Substitutions in a minibinder against a SpoU-type methyltransferase

The target was a bacterial tRNA/rRNA methyltransferase SpoU type domain-containing protein.

Target sequence: MEKISSRKNRIICHMRAVASDPAYRSEVGQFICDGEKTLREAIEYGAEIVQVLWREGAHTDELPPETEQYCAPADLVEYASPLKSGPGPVFTVKIPQQSRDERIMRAIVIENLQDPGNVGTIIRSANAFDIDAVIMVGACADLYNPKTVRASMGAIFRQRVLRMSIDELDEFTRRQCLPLFGAALSDKAADIRNAELHRSAVAIGSEGRGLSRELLDICGGELIIPMNPHSESLNAAIAASVIMWEMSR

Starting binder sequence: MSEDDRELLAVAERAAEAVREGGYPSAEDDREFKRRAREGDAGEEAVERLRELAAEYAERPGLEEVGEFLRMYAQLAALLLEQRERRRR

Structure prediction before any mutation:
């Protein structure tokens, strides 16, 4: 196993760029993770692991021989890590290609959700409720932001996630013969419990602004989660989880 | 059945024909269906007629997808009508 001893090493520089630069992630087609538990989940679900940086004295035999494996002192592993004080191993993964051609039954659409924690939590919940796709629209947090990846708790290796414009979403839902509903903040929307959602797409917007008018214009109807009228809006990940639970019933 | 009911059904039937032919509805027909349900004066008779058509197609071998589509349009119309009525109160 090759030892790395310098912050200037090309692998360390590569890992730091994957962690911090979305354009670089897109160029190399990779994202980055930290942690032994996360590595085991990546292996279990067949993720294409490119490089692993171990703390000295650790390794696993479960990786393909083409996987590049390195070791370094603990302080250098922490330097390469996307996490503050990350324990390692630090590893890079190929970004998978996602097909739009499969027939789907249930999708959650997220529009303009800019908090990486909420996006990752929604991916985790979508996987837990057997949602076929998470569809990202507009100005969402980068799917492969290390905070998003961490918040997904390994679901990023299992959950189909697509990115579409509003026009692409409109065509996609027509082609899938899949009703698209918008989760609204208005008291004029229909109670979500009265809709048939086992085969549907439901869109949620930002906590303060809700869905854009352009997205609402392509929705077939608006749904509301009934709440105490004096309550503040739900956190986006909580709202999405309630919706996805209703869809899975 | 009112003229508004018949117009909503005519759009739905054009959209259903695209599905019957192995395609999917045009953006124009889909937007027109939603616009008429949301803003027009079609009522419960149109929704019931859509449900009847959906059931008829669902019982025909090879046309189950048309039945599913029409059932979806009936659901959308019912929700949009309810929402429209709430706005007009």
């Amino acid at each position: 196993m090759e030892k790395i001893s310098s912050r200037k090493n090309r692998i360390i520089c590569h890992m730091r760029a994957v962690a911090s630069d979305p354009a670089y992630r897109s160029e190399v087609g990779q994202f980055i993770c930290d942690g032994e538990k996360t590595l085991r989940e990546a292996i279990e679900y067949g993720a294409e692991i490119v490089q692993v940086l171990w703390r000295e004295g650790a390794h696993t035999d479960e990786l393909p021989p083409e996987t590049e494996q390195y070791c370094a002192p603990a302080d250098l592993v922490e330097y390469a890590s996307p996490l503050k004080s990350g324990p390692g191993p630090v590893f890079t993964v190929k970004i998978p290609q996602q097909s739009r051609d499969e027939r789907i039954m249930r999708a959650i659409v997220i529009e303009n959700l800019q908090d990486p924690g909420n996006v990752g939590t929604i991916i985790r919940s979508a996987n837990a409720f057997d949602i076929d796709a998470v569809i990202m629209v507009g100005a969402c947090a980068d799917l492969y932001n290390p905070k998003t990846v961490r918040a997904s708790m390994g679901a990023i290796f299992r959950q189909r996630v697509l990115r579409m414009s509003i026009d692409e979403l409109d065509e996609f839902t027509r082609r899938q013969c899949l009703p698209l509903f918008g989760a609204a903040l208005s008291d004029k929307a229909a109670d979500i419990r009265n809709a048939e959602l086992h085969r549907s797409a439901v869109a949620i917007g930002s906590e303060g602004r809700g869905l854009s008018r352009e997205l609402l214009d392509i929705c077939g109807g608006e749904l509301i989660i009934p709440m105490n009228p004096h309550s503040e809006s739900l956190n986006a990940a909580i709202a999405a989880s309630v919706i996805m639970w209703e869809m899975s019933r | 059945m009112s003229e508004d009911d018949r117009e909503l059904l005519a759009v739905a039937e054009r959209a259903a024909e695209a599905v019957r032919e192995g395609g999917y509805p045009s953006a124009e027909d889909d937007r027109e269906f939603k616009r008429r349900a949301r803003e027009g004066d079609a009522g419960e008779e149109a929704v019931e007629r859509l449900r009847e058509l959906a059931a008829e197609y669902a019982e025909r071998p090879g046309l189950e997808e048309v039945g599913e589509f029409l059932r979806m349009y009936a659901q959308l119309a019912a929700l949009l009508l309810e929402q429209r009525e709430r706005r007009r109160r």

Every structure and binding outcome described here was computed, and none comes from an experiment.

1. L79Y changed a leucine in the binder's fourth helix that rested against the target's Phe181. The variant was predicted to bind far worse than its parent, the starting design, and was set aside. Tyr79 still met Phe181, reached the target's Ala190 and Gly221, and hydrogen-bonded to the backbone of Glu222. Elsewhere, however, binder Arg71 lost its salt bridge, and binder Lys34 and Leu80 lost packing contacts. The large ring may have made room for itself by shifting the rest of the interface.

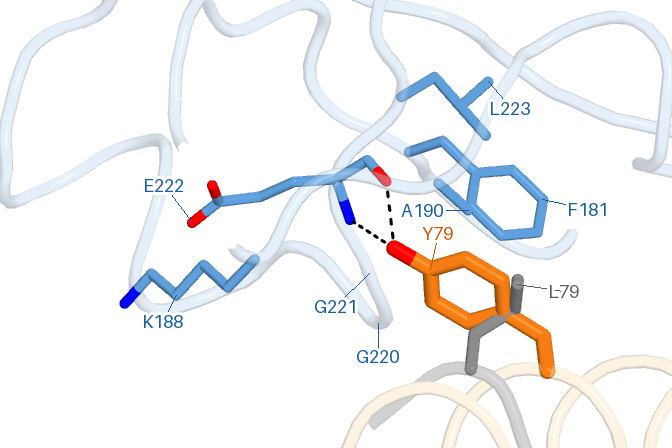
L79Y is shown with the old side chain in gray, the new one in orange, and target residues including Phe181, Ala190, Gly221 and Glu222 in blue. These views use one predicted model apiece and draw its polar contacts as dashes; the description keeps to bonds found in a majority of the models.

2. R71Y replaced the fourth-helix arginine that formed a salt bridge with the target's Glu196. Predicted binding was about the same, and the parent was kept. Tyr71 hydrogen-bonded to Glu196, while binder Gln75 moved its hydrogen bond from that glutamate's backbone to its side chain. Neutral hydrogen bonds could apparently stand in for the charge pair.

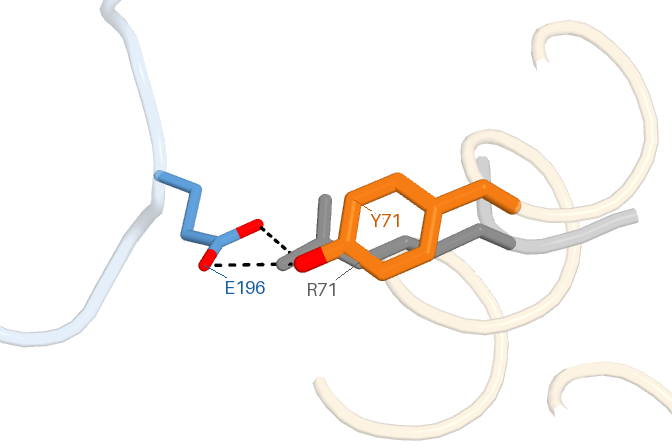
R71Y is shown beside the target's Glu196.

3. Y24S altered a binder loop tyrosine that hydrogen-bonded to Glu171 and lay against Glu171, Arg174 and Arg175 on a target helix. The substitution was predicted to diminish binding greatly and was not kept. Ser24 touched only Arg175. The long side chains of glutamate and arginine offer a surface for an aromatic ring to lie on, and serine was probably too small to cover it.

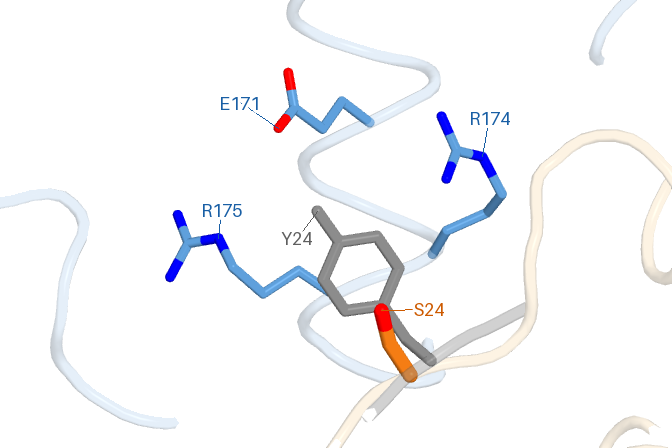
Y24S is shown with the target's Glu171, Arg174 and Arg175.

4. E65R reversed the charge of a fourth-helix residue that only grazed the target's Arg103. This variant was predicted to bind better and became the parent. Arg65 made only marginal contact with the target's Arg175 and Cys177. Farther along the helix, binder Leu79 gained packing against target Ala190 and Gly221, and binder Gln83 also reached Gly221. The arginine's own contacts did not explain the gain, which may have come from a small change in how the helix sat.

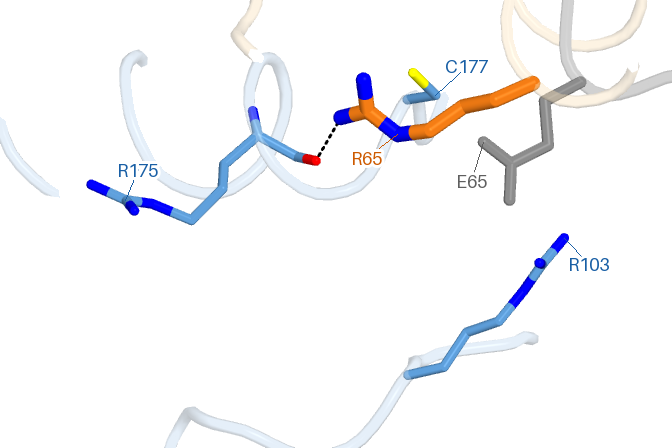
E65R is shown with the target's Arg103, Arg175 and Cys177.

5. L79Y was made in the parent carrying Arg65, where binder Leu79 touched the target's Phe181, Ala190, Gly221 and Leu223. It was predicted to diminish binding, so leucine stayed. Tyr79 retained only Phe181 of those partners. Binder Arg71 again lost its salt bridge, and binder Gln83 lost contacts with target Gly221 and the Glu222 backbone. A setback in both backgrounds suggested that this hydrophobic site had too little room for tyrosine.

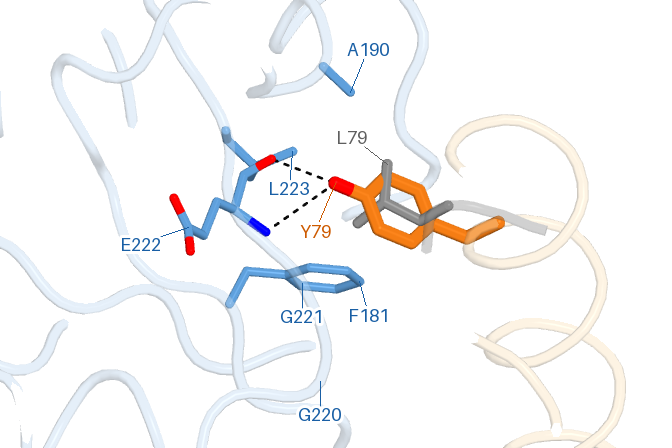
L79Y is shown among target residues including Phe181, Ala190, Gly221 and Leu223.

6. L76M exchanged a fourth-helix leucine that sat against the target's Pro179, Phe181 and Gly220. The substitution was predicted to boost binding and was carried forward. Met76 packed against Gly220 alone. Among other shifts, binder Lys34 gained packing with target Ile218 and binder Arg86 bonded to the backbone of target Lys188, while a few contacts were lost. Flexible, unbranched methionine may have let its neighbors settle more comfortably, though the contacts gave no clear explanation.

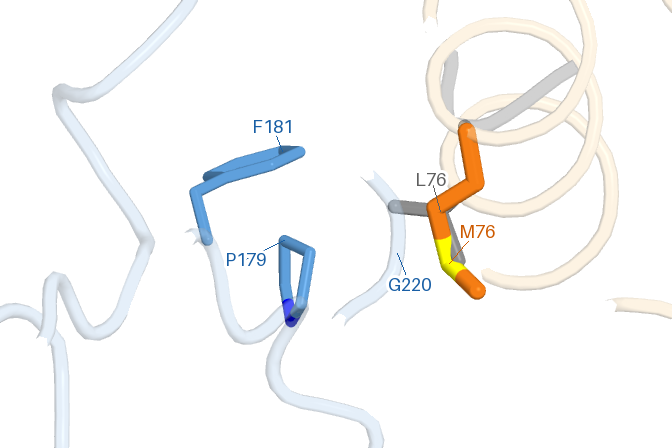
L76M is shown with the target's Pro179, Phe181 and Gly220.

7. K34Y replaced a lysine in the binder's second helix that hydrogen-bonded to the backbone of target Ile218 and lay along Ile218 and Cys219. The variant was predicted to bind far worse and was dropped. It could not be placed reliably on the target, so no contacts could be assigned to Tyr34. A slender lysine can bring its amino group up to a backbone carbonyl, and a rigid ring probably could not make the same approach.

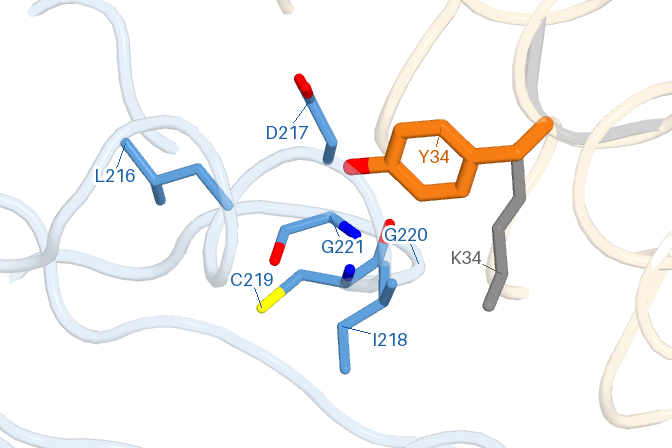
K34Y is shown with the variant laid onto the parent's pose, near target residues including Ile218, Cys219 and Gly220.

8. L80N put a polar amide in place of a fourth-helix leucine that covered the target's Gly220 and Gly221. No appreciable change in binding was predicted, and Leu80 was retained. Asn80 hydrogen-bonded to the backbone of Gly220. Glycines leave the main chain accessible, so this loop seemed able to accept either a polar partner or a nonpolar one.

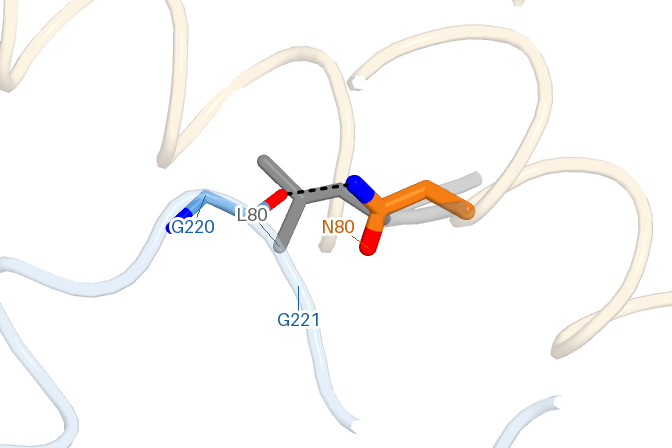
L80N is shown beside the target's Gly220 and Gly221.

9. E82W introduced a large aromatic side chain in the fourth helix, where glutamate had only brushed the target's Ala190. The variant was predicted to bind about as well as the parent and was not adopted. Trp82 lay against the target's Ala189 and Ala190, but binder Leu79 lost touch with target Leu223, and binder Arg86 lost its bond to the backbone of target Lys188. Such losses may have offset the added packing.

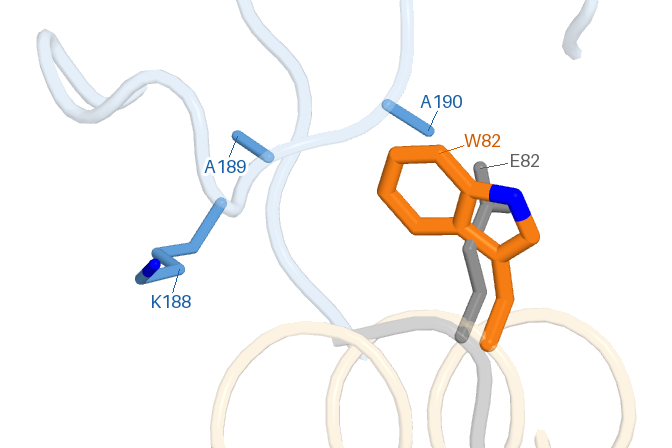
E82W is shown with the target's Lys188, Ala189 and Ala190.

10. R86G removed a side chain near the binder's C-terminus, where arginine leaned on target Lys188 and hydrogen-bonded to the backbones of Lys188 and Ala189. Predicted binding held steady, and the parent stood. Gly86 bonded to Lys188 through its own backbone, and binder Glu68 gained a salt bridge with target Arg199. Either the arginine contributed little or the new contacts made up for it.

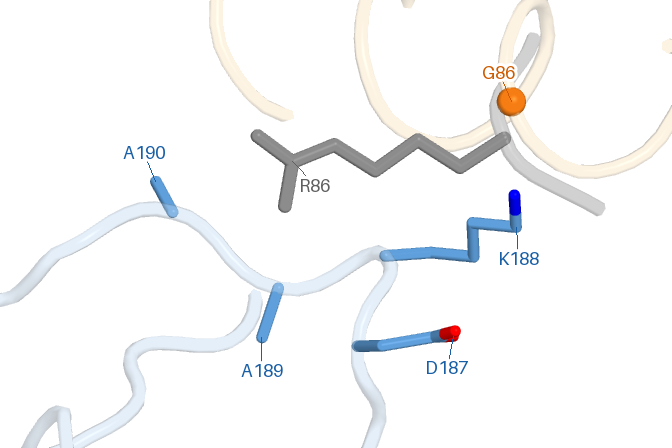
R86G is shown with the target's Asp187, Lys188, Ala189 and Ala190.

11. R71H placed histidine at the binder position that formed the salt bridge with target Glu196. The substitution was predicted neither to boost nor to diminish binding, and Arg71 remained. His71 hydrogen-bonded to Glu196, as tyrosine had. Together, these variants suggested that a hydrogen-bond donor was sufficient here, with or without a full positive charge.

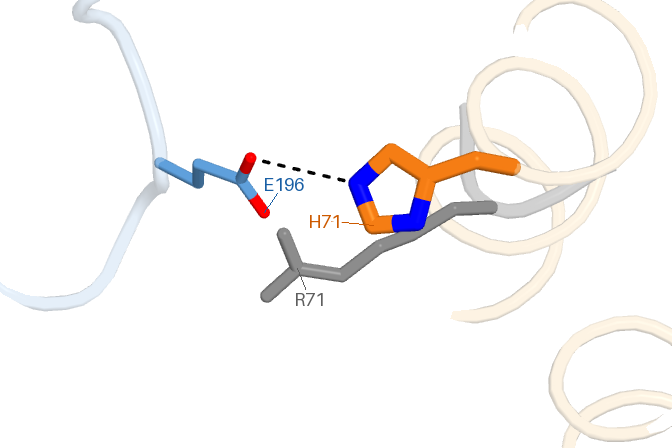
R71H is shown beside the target's Glu196.

12. L79V shortened the binder leucine that, in this parent, contacted the target's Phe181 and Leu223. The variant was predicted to bind better and became the new parent. Val79 kept both contacts and added target Gly221, while binder Tyr24 and Lys34 regained packing against target Glu171 and Gly220, respectively. Set beside the tyrosine variants, this suggested that a compact hydrophobic residue filled the site without holding the helix away from the target.

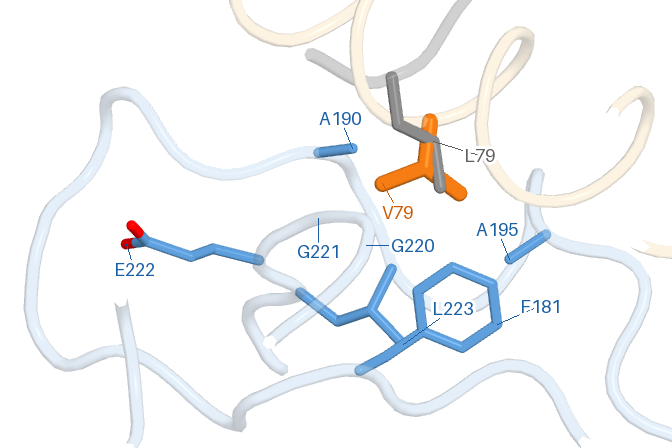
L79V is shown among target residues including Phe181, Gly221 and Leu223.

13. S26T added a methyl group to a binder loop serine that was scarcely in contact with the target's Arg174. Binding was predicted to be essentially unchanged, and serine was kept. Thr26 touched Arg174 just as lightly and no other contacts changed, as might be expected at the rim of an interface.

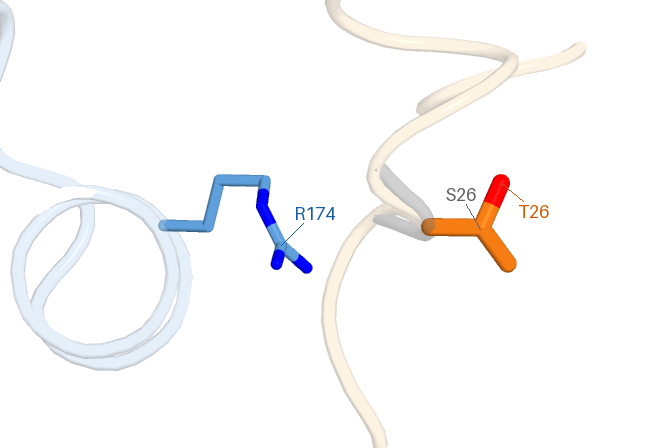
S26T is shown near the target's Arg174.

14. Y24F removed the hydroxyl from binder Tyr24, which hydrogen-bonded to target Glu171 while resting on Glu171, Arg174 and Arg175. The variant was predicted to bind much like the parent, which was retained. Phe24 lost the hydrogen bond but preserved the packing against all three residues. Given the large predicted loss with serine, the ring appeared to be the part of tyrosine that mattered.

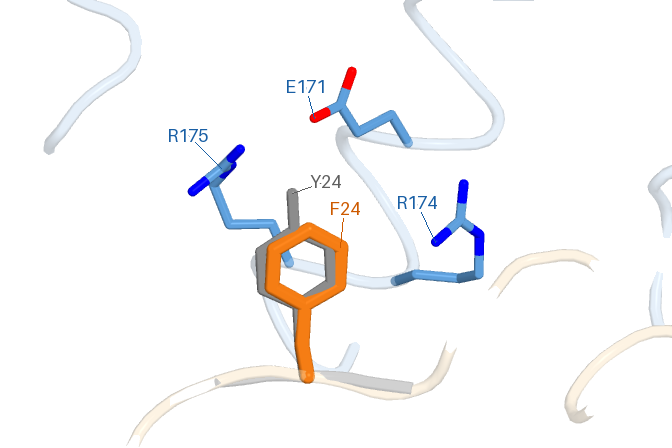
Y24F is shown with the target's Glu171, Arg174 and Arg175.

15. L80A trimmed the binder leucine lying over the target's Gly220 and Gly221. This made little difference to predicted binding and was not carried forward. Ala80 only just reached Gly220, while binder Lys34 gained packing with target Ile218 and binder Met76 with target Phe181. As with asparagine, the result implied that leucine's bulk was dispensable here.

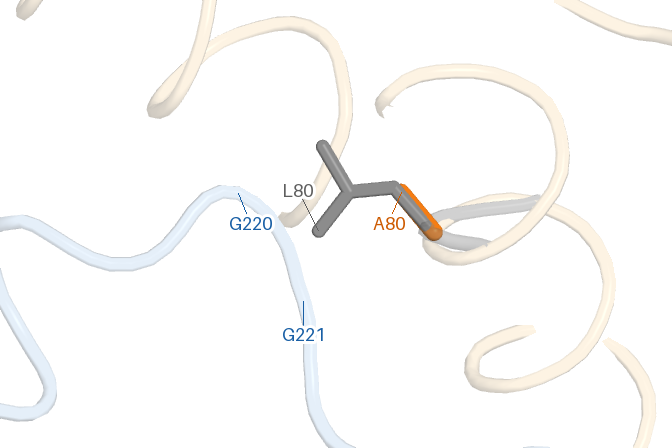
L80A is shown beside the target's Gly220 and Gly221.

16. M72R brought a charge to a fourth-helix position where methionine lay across the target's Cys177, Leu178 and Pro179. The variant and the parent were predicted to bind about equally well, so Met72 stayed. Arg72 kept those contacts, reached target Arg174 and hydrogen-bonded to the backbone of Leu178. Its aliphatic stem probably did the work of methionine, while the cost of placing a positive charge near Arg174 may have cancelled the benefit of the new bond.

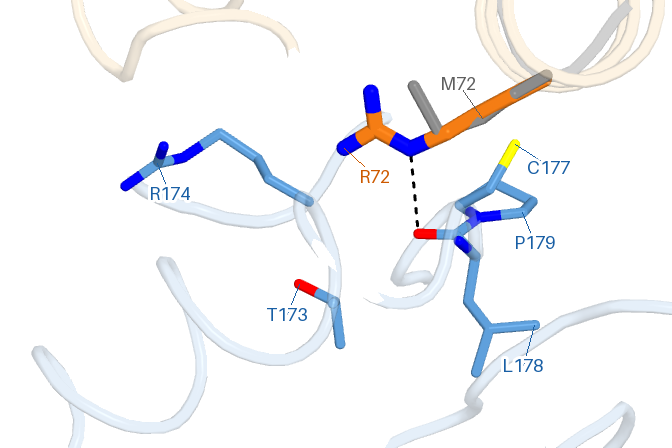
M72R is shown with target residues including Arg174, Cys177, Leu178 and Pro179.

17. A27I enlarged an alanine in the binder's second helix that made only glancing contact with the target's Asp170 and Arg174. Predicted binding stayed level, and the parent was kept. Ile27 engaged those residues no more closely than alanine had, so its extra hydrophobic surface probably found nothing to cover.

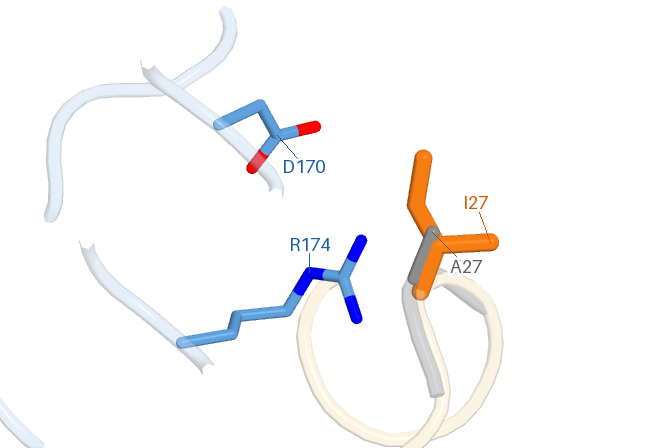
A27I is shown near the target's Asp170 and Arg174.

The best design overall was variant 12, which carried E65R+L76M+L79V and was predicted to bind far better than the starting design.

Final binder sequence: MSEDDRELLAVAERAAEAVREGGYPSAEDDREFKRRAREGDAGEEAVERLRELAAEYAERPGLERVGEFLRMYAQMAAVLLEQRERRRR

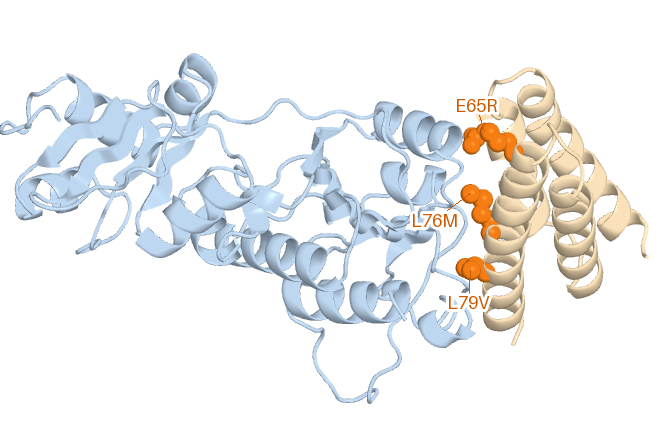
The whole final complex is shown with the target in pale blue, the binder in pale orange, and the side chains that differ from the start as orange spheres.

The predictions favored a binder that laid its fourth helix across the target's Pro179, Phe181 and the loop from Gly220 to Leu223, with support from binder positions 24 and 34. Position 24 called for an aromatic ring, tyrosine or phenylalanine, against the target's Glu171, Arg174 and Arg175. Position 34 favored a lysine reaching the backbone of target Ile218, although tyrosine was the only alternative tried. Within the fourth helix, the preferred residues were a compact valine at 79, a flexible methionine at 76, and arginine over glutamate at 65, the last two for reasons the contacts left unclear.

Other binder positions were more permissive in the models. Position 71 accepted different hydrogen-bond donors to target Glu196, position 72 accepted the long side chain of either methionine or arginine, and the substitutions tried at 26, 27, 80, 82 and 86 made little difference. The predictions argued against shrinking position 24 to serine and against placing a bulky tyrosine at 34 or 79, even where the larger side chain made new contacts of its own.